# Shaping a minibinder against a grass dirigent protein

A surface of β-strands and loops poses a mixed chemical problem. Nonpolar side chains lie among charges and backbone groups that are well solvated already, so a binder has to cover the former while replacing any water it strips from the latter. Here that surface belongs to a dirigent protein from the grass family, Poaceae, and the binder is a helical protein of 90 residues.

Target sequence: MATFQITPVLVERNELKFSGLYMYHTTSGPNRNQESLVSKNGLGSLVANNWEVRDGPDPNAKVIARAQSMHMNTGVNQIWQNFFCLAFEDGRFKGSTFQVMGLDVVRGEWAIVGGTGEFSMATGAIYKKFHKKTSEGDIVELTIHGFCPVLEGSKQDNHCSSSGA

Starting binder sequence: SEEEAAVAEQILRDLDFFSLHGSIIRFLVEESDFPAEEKKKLLREFAADIEKKAREHLGKTNLPEVRARVREVAAQNLALVEEFLEELAQ

Predicted complex (target, then binder):
């Protein structure tokens, strides 16, 4: 049967500080990474996206993550609400994700509302800064500041419990 | 024709490209470290892109309702750029 237990605990957390990330919005050409599903030029427009995130501003820099999901026009000052999984595809954090939500507003960071893998139970913020206009879209620089609980990932029964925090 | 309908459908789906500029333009104006003159320059580049893409779409179709929609969307987004240019001038 189900059991329900609530116990106060103190939780040690890793602080996550990622910078030098460049998200590509490409709206035309062969590298287009978003597609309109419902087009209203305002409230109710819905766009699917798989924006790549590179580890440098150069278009040849390595793709390390993708912002995958959708965003929706709210009709208020052409502001869009974003809903996406930032999924890491390369490097140390390959296979881990941040779950992200937020409006594109002044002084509005995107909220990290969860995570998976090495970012399990993450919270935090993604700060955005316009970087560059391109012929096929634009590039936004991301800075991530988050926290996630320290995991007992190397601890095993009857074994090799030699790894440190 | 089926080809004309397919082109029209793609144009209509691409119209959200103009609306997406609104968010990015706001980031440029309000969430960047650029001086006001660089912001103005980039805003004018966004306006030129809107005009260019509108002309490209208009060149692809003779369907009056699709052409009217392209013009309407382009005009709405150009008005947004002008609003920000006026704000930066103050």
């Amino acid at each position: 049967m189900a059991t329900f237990q609530i116990t106060p605990v103190l939780v040690e957390r890793n602080e996550l500080k990622f910078s030098g990330l460049y998200m590509y919005h490409t709206t035309s050409g062969p590298n287009r990474n978003q597609e309109s599903l419902v087009s209203k030029n305002g409230l109710g427009s819905l766009v699917a996206n798989n924006w790549e995130v590179r580890d440098g501003p150069d278009p040849n820099a390595k793709v390390i993550a993708r912002a995958q999901s959708m965003h929706m026009n709210t009709g208020v000052n052409q502001i869009w609400q974003n809903f996406f999984c930032l999924a890491f595809e390369d490097g140390r954090f390959k296979g881990s994700t941040f779950q992200v939500m937020g409006l594109d507003v002044v002084r509005g960071e995107w909220a990290i509302v969860g995570g998976t893998g090495e970012f399990s139970m993450a919270t935090g913020a993604i700060y955005k800064k316009f970087h560059k206009k391109t012929s096929e879209g634009d590039i936004v620089e991301l800075t991530i500041h988050g926290f996630c609980p320290v995991l007992e990932g190397s601890k095993q029964d009857n074994h090799c419990s030699s790894s440190g925090a | 024709s089926e080809e004309e309908a397919a082109v029209a459908e793609q144009i209509l789906r691409d119209l959200d490209f103009f609306s997406l500029h609104g968010s990015i333009i706001r980031f440029l104006v309000e969430e960047s470290d650029f001086p006001a003159e660089e912001k103005k320059k980039l805003l004018r580049e966004f306006a030129a892109d809107i005009e260019k893409k509108a002309r490209e779409h208009l060149g692809k179709t003779n369907l009056p309702e699709v052409r009217a929609r392209v013009r309407e969307v382009a005009a709405q987004n150009l008005a947004l750029v002008e609003e920000f240019l006026e704000e930066l001038a103050q």

All structures and binding outcomes here are computed predictions, and none comes from an experiment. Each variant is compared with the parent sequence, meaning the best design up to that point. Mutations are always in the binder, and target residues are labelled as such.

## 1. L20->K and E31->V

Together, L20->K and E31->V reduce predicted binding. In the parent, these loop residues reach separate patches: L20 rests on target W80, while E31 lies against target V106 and R107 and hydrogen-bonds to the latter's backbone. Lysine would bring charge to an aromatic surface, and valine has no hydrogen-bonding side chain. Either could matter, but the variant cannot be placed reliably on the target.

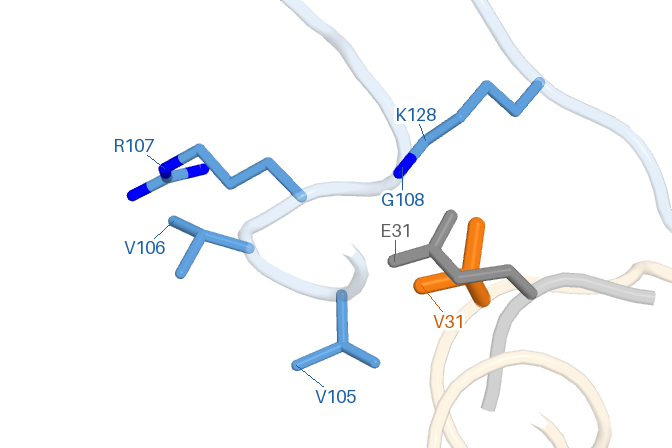
E31->V near target V106 and R107, with the old side chain gray, the new one orange and target residues blue. Only one of the repeated predictions is pictured each time, with dashes for its possible hydrogen bonds; the discussion ignores those that don't recur across predictions.

## 2. S19->N and E30->M

With S19->N and E30->M, predicted binding is essentially unchanged. Loop position 19 trades a backbone hydrogen bond to target W80 for a hydrogen bond to target N41 and packing against target Q78. In helix 2, M30 loses the glutamate's contact with target V106. Gains and losses may roughly cancel.

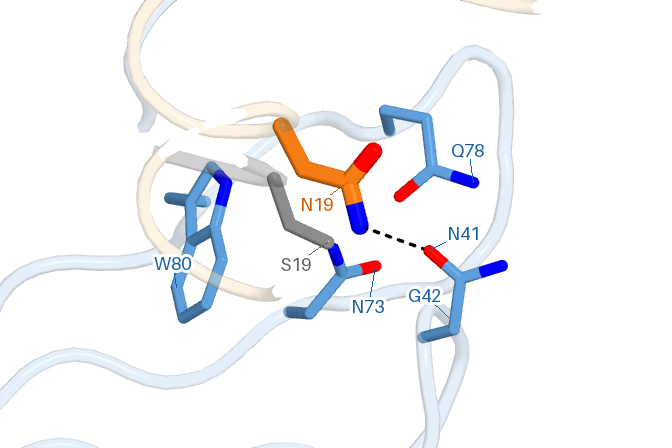
S19->N among target N41, Q78 and W80.

## 3. L12->Q

L12->Q, in helix 1, reduces predicted binding. The leucine hydrogen-bonds to target S39 through its backbone, which glutamine could also do. The variant yields no trustworthy complex, and the contacts do not explain why.

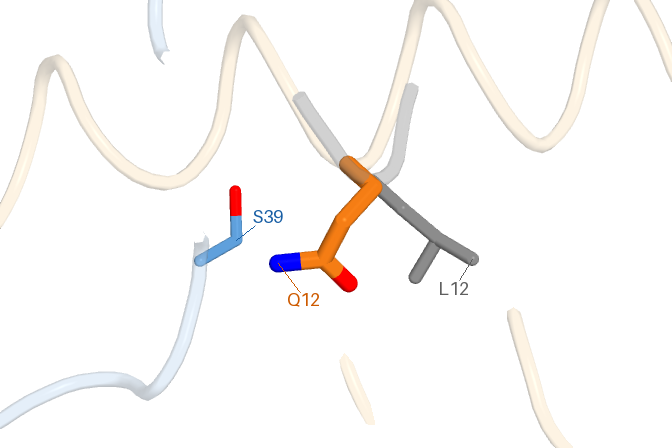
L12->Q beside target S39.

## 4. L28->M

Predicted binding improves with L28->M. Both side chains pack from helix 2 against target F130, and the longer, unbranched methionine may fit the ring better. The gain comes despite a lost hydrogen bond between binder R26 and the backbone of target N77. M28 is carried forward in the parent sequence.

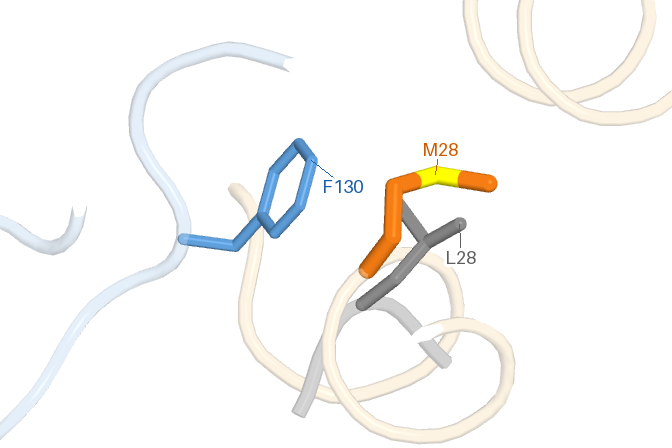
L28->M beside target F130.

## 5. I24->D and F27->N

The helix 2 pair I24->D and F27->N reduces predicted binding. I24 packs against target H25 and D138, whereas D24 sets one carboxylate beside another. F27 covers target K128, K129, F130 and V140, but the small amide of N27 only grazes that patch. Charge repulsion and lost packing are both plausible causes.

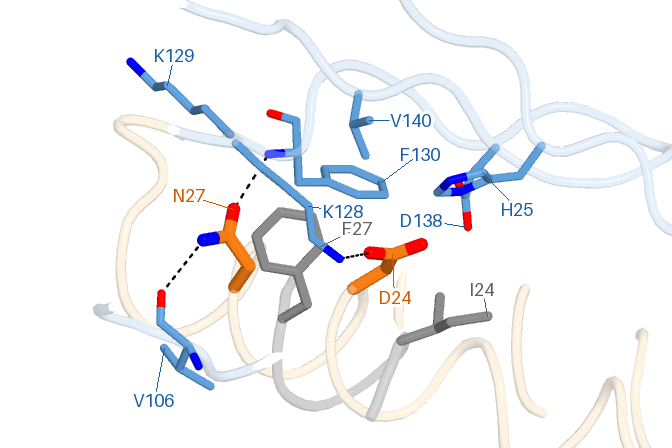
I24->D and F27->N with target H25, K128, F130, D138 and V140.

## 6. M28->V

M28->V leaves predicted binding reduced. Valine still meets target F130, but binder E31 loses its backbone-to-backbone hydrogen bond with that residue, and binder D33 stops packing against target K129. A short, β-branched side chain may seat helix 2 and the following loop less well.

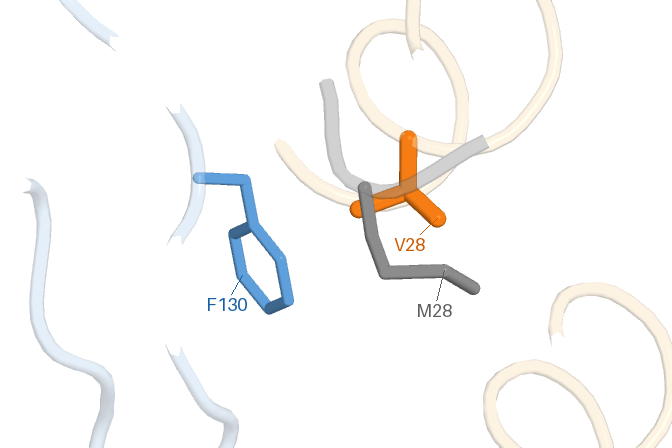
M28->V next to target F130.

## 7. D16->L

Predicted binding is sharply reduced by D16->L. From helix 1, the aspartate lies against target S39 and hydrogen-bonds to the backbone of target N41. No dependable pose emerges with leucine. Its side chain is similar in size but cannot accept a hydrogen bond, which suggests that this target loop needs a polar partner.

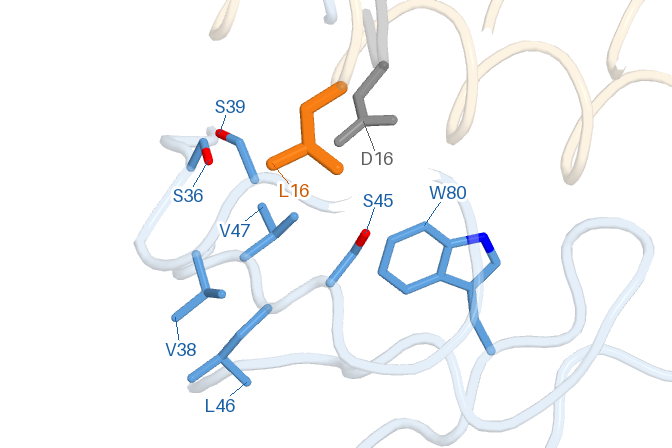
D16->L near target S36, V38, S39 and S45.

## 8. F17->L and F27->I

F17->L with F27->I leaves predicted binding about the same. Loop residue F17 contacts target Q34, E35 and S36, while L17 meets target Q34 and V47. I27 keeps only target F130 from the phenylalanine's broad footprint. At least in this pairing, a smaller hydrophobe appears adequate at 27.

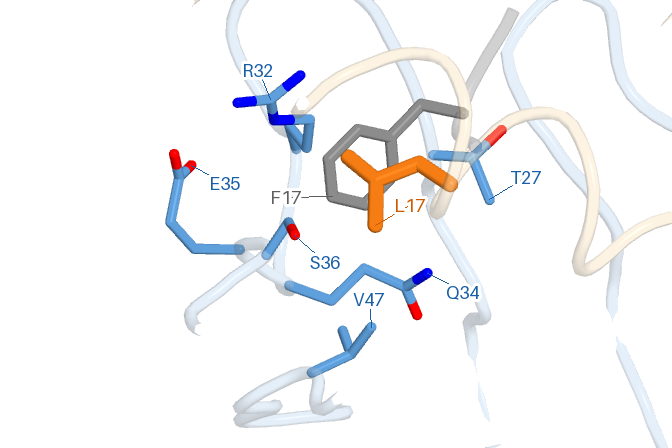
F17->L among target Q34, E35, S36 and V47.

## 9. E30->M and F46->Q

Combining E30->M and F46->Q reduces predicted binding. M30 again loses target V106. In helix 3, F46 packs against target F130 and K133, whereas Q46 merely brushes the lysine, and binder F27 also comes away from target K128, K129 and F130. Since E30->M is tolerated in variant 2, suspicion falls on Q46, though neither mutation is tested alone.

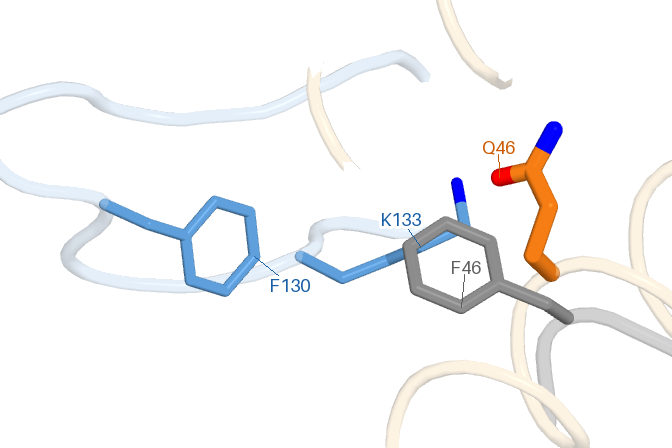
F46->Q with target F130 and K133.

## 10. R13->K and F17->N

R13->K and F17->N improve predicted binding. In helix 1, R13 only skims target S39, while K13 settles against target S36. Position 17 shifts from target Q34, E35 and S36 to target T27. A small amide may suit these polar surroundings better than a phenyl ring, but the two contributions cannot be separated. Both mutations join the parent sequence.

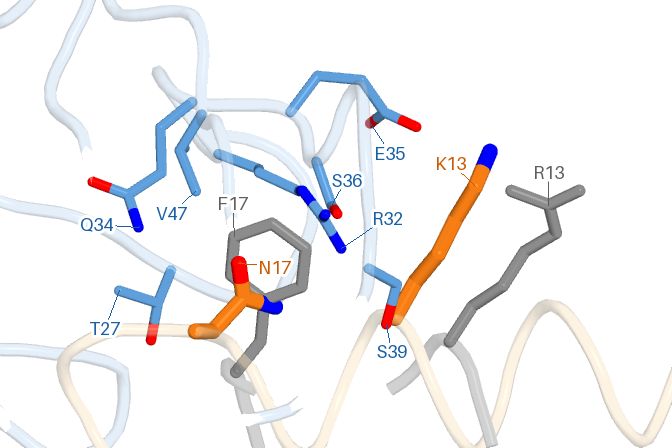
R13->K and F17->N near target T27, Q34, S36 and S39.

## 11. F18->S and E30->Y

Predicted binding holds roughly level with F18->S and E30->Y. Loop residue F18 packs against target H25, W51, H71 and W80, whereas serine just reaches target T27. Y30 preserves the contact with target V106. Giving up so much aromatic packing may be offset by binder S19, which gains a backbone hydrogen bond to target T27 and contact with target G137.

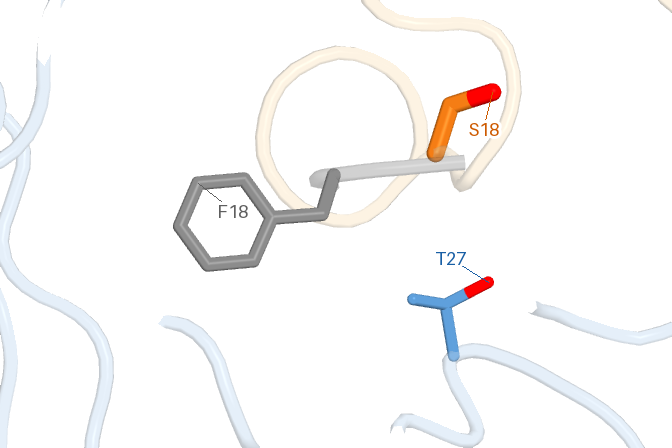
F18->S near target T27, with the old binder superimposed on the new pose.

## 12. N17->F and M28->L

Restoring two starting residues, N17->F and M28->L, greatly reduces predicted binding. F17 keeps contact with target T27 and adds target Q34. L28, however, makes no lasting contact with target F130, and binder E31 loses its backbone hydrogen bond there. That echoes variant 6 and suggests a role for methionine in seating this segment, although F17 may share the blame.

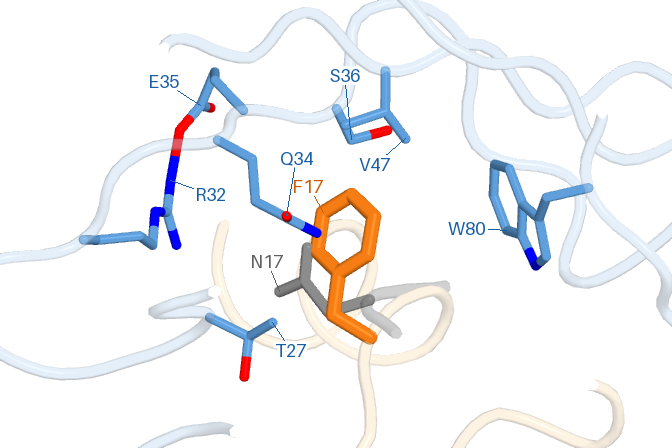
N17->F among target T27, R32 and Q34.

## 13. F18->N and F46->Y

With F18->N and F46->Y, predicted binding is greatly improved. N18 gives up the aromatic cluster and lightly touches target H25 and T27, while Y46 keeps target K133 but leaves target F130. New hydrogen bonds form elsewhere: from the backbones of binder L12 and S19 to target N41 and T27, respectively, and from binder N17 to the backbone of target Q34. The gain may come from this better polar fit, though neither mutation can be credited alone. Both enter the parent sequence.

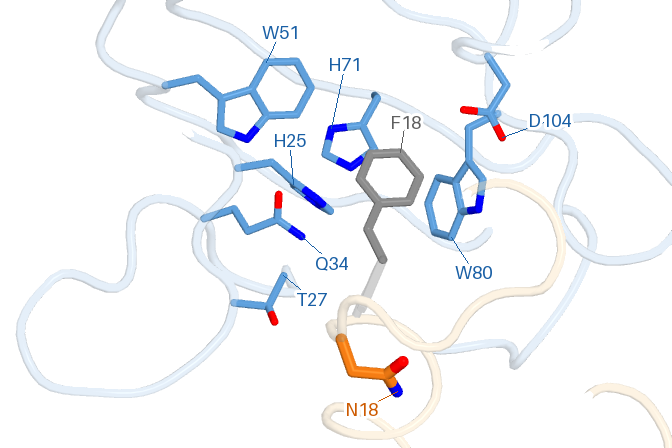
F18->N with target H25, T27, W51, H71 and W80.

## 14. L12->K and F27->Q

L12->K and F27->Q cause a large reduction in predicted binding. K12 loses the backbone hydrogen bonds to target S39 and N41, and binder D16 loses its bonds to target K40, N41 and S45. Q27 only skirts the patch around target F130 that phenylalanine covers. Two regions are disturbed at once, and either could account for the drop.

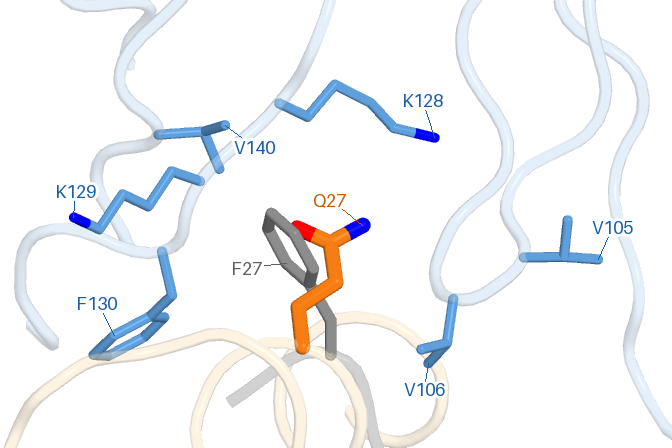
F27->Q near target K128, K129, F130 and V140.

## 15. L15->Q and R26->Y

Predicted binding is strongly reduced by L15->Q and R26->Y. In helix 1, L15 rests against target N41, and glutamine does not keep that contact. Binder L12 and D16 also lose hydrogen bonds to the same target loop. Neither residue at 26 in helix 2 engages the target steadily, so the likelier explanation is that L15 supports the neighbouring polar network.

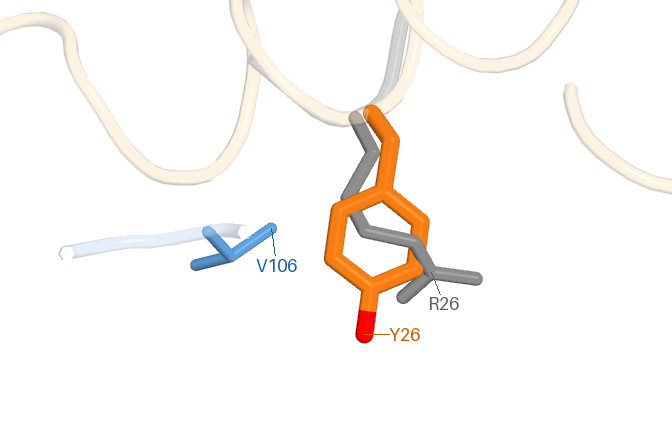
R26->Y with target V106.

## 16. L12->S and E31->Q

L12->S and E31->Q leave predicted binding effectively unchanged. S12 retains the backbone hydrogen bond to target S39, and its hydroxyl bonds to target S39 and N41. Q31 keeps the backbone pairing with target F130, which would not be expected to need a charged side chain.

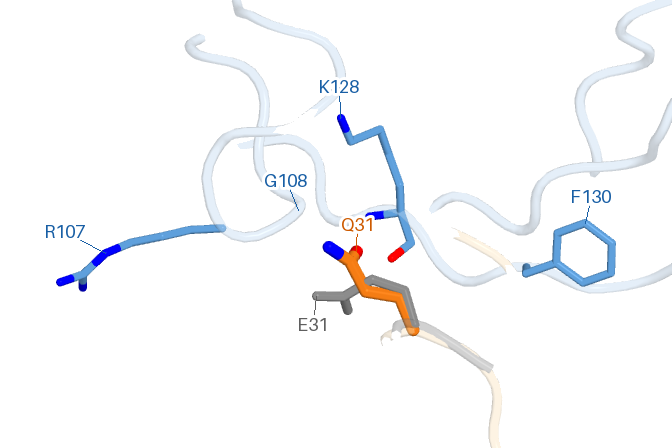
E31->Q near target R107, K128 and F130.

## 17. L12->G

L12->G makes little difference to predicted binding. Glycine keeps the backbone hydrogen bond to target S39 but not the one to target N41, while binder S19 gains contacts with target T27. The leucine side chain thus seems dispensable in this parent, though glutamine's result in variant 3 warns against assuming that any residue will do.

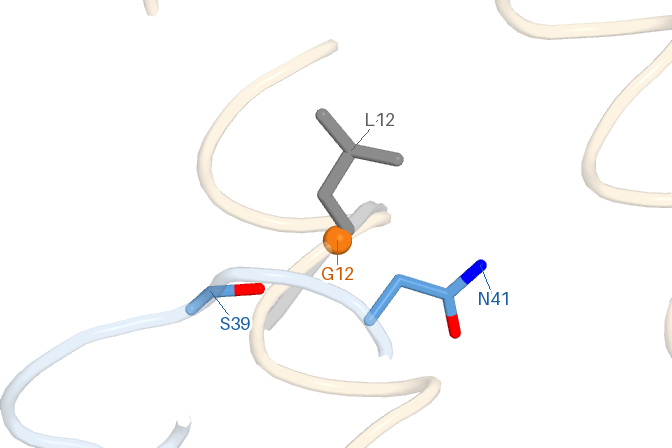
L12->G beside target S39 and N41.

## The resulting design

The best design overall is variant 13, whose predicted binding is greatly improved over the start. It carries R13->K, F17->N, F18->N, L28->M and F46->Y.

Final binder sequence: SEEEAAVAEQILKDLDNNSLHGSIIRFMVEESDFPAEEKKKLLREYAADIEKKAREHLGKTNLPEVRARVREVAAQNLALVEEFLEELAQ

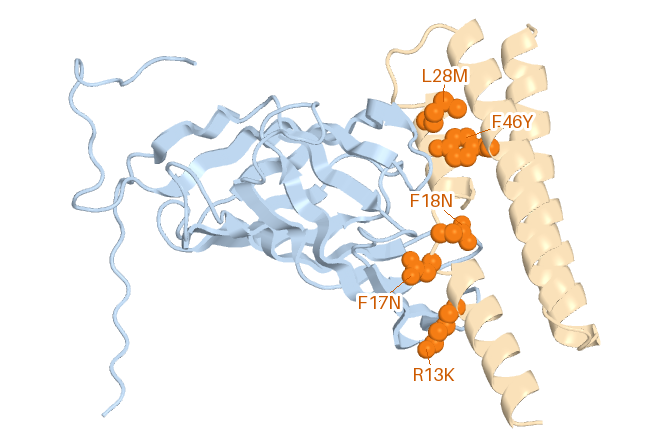
The whole final complex, with the target pale blue, the binder pale orange and side chains that differ from the start as orange spheres.

## What this target wants from a binder

At the target loop from S39 to N41, the predictions favor a hydrogen-bond network centred on binder D16, with L15 packed alongside. Position 12 works mainly through its backbone and accepts leucine, serine or glycine. Nearby, the favored combination is K13 with asparagines at 17 and 18, where the binder loop hydrogen-bonds to target Q34 and T27.

Around target F130, the predictions favor hydrophobic cover: methionine at 28 over leucine or valine, and phenylalanine at 27, with isoleucine apparently tolerated. The backbone of binder residue 31 pairs with this strand, binder D33 and D49 form salt bridges with target K129 and K133, respectively, and an aromatic residue at 46 lies against the latter lysine.

The clearest thing to avoid is leucine in place of D16, and glutamine at 12 also fares poorly alone. Paired mutations argue, less directly, against polar residues at 27, an acid at 24 facing target D138, lysine at 12 and glutamine at 15 or 46.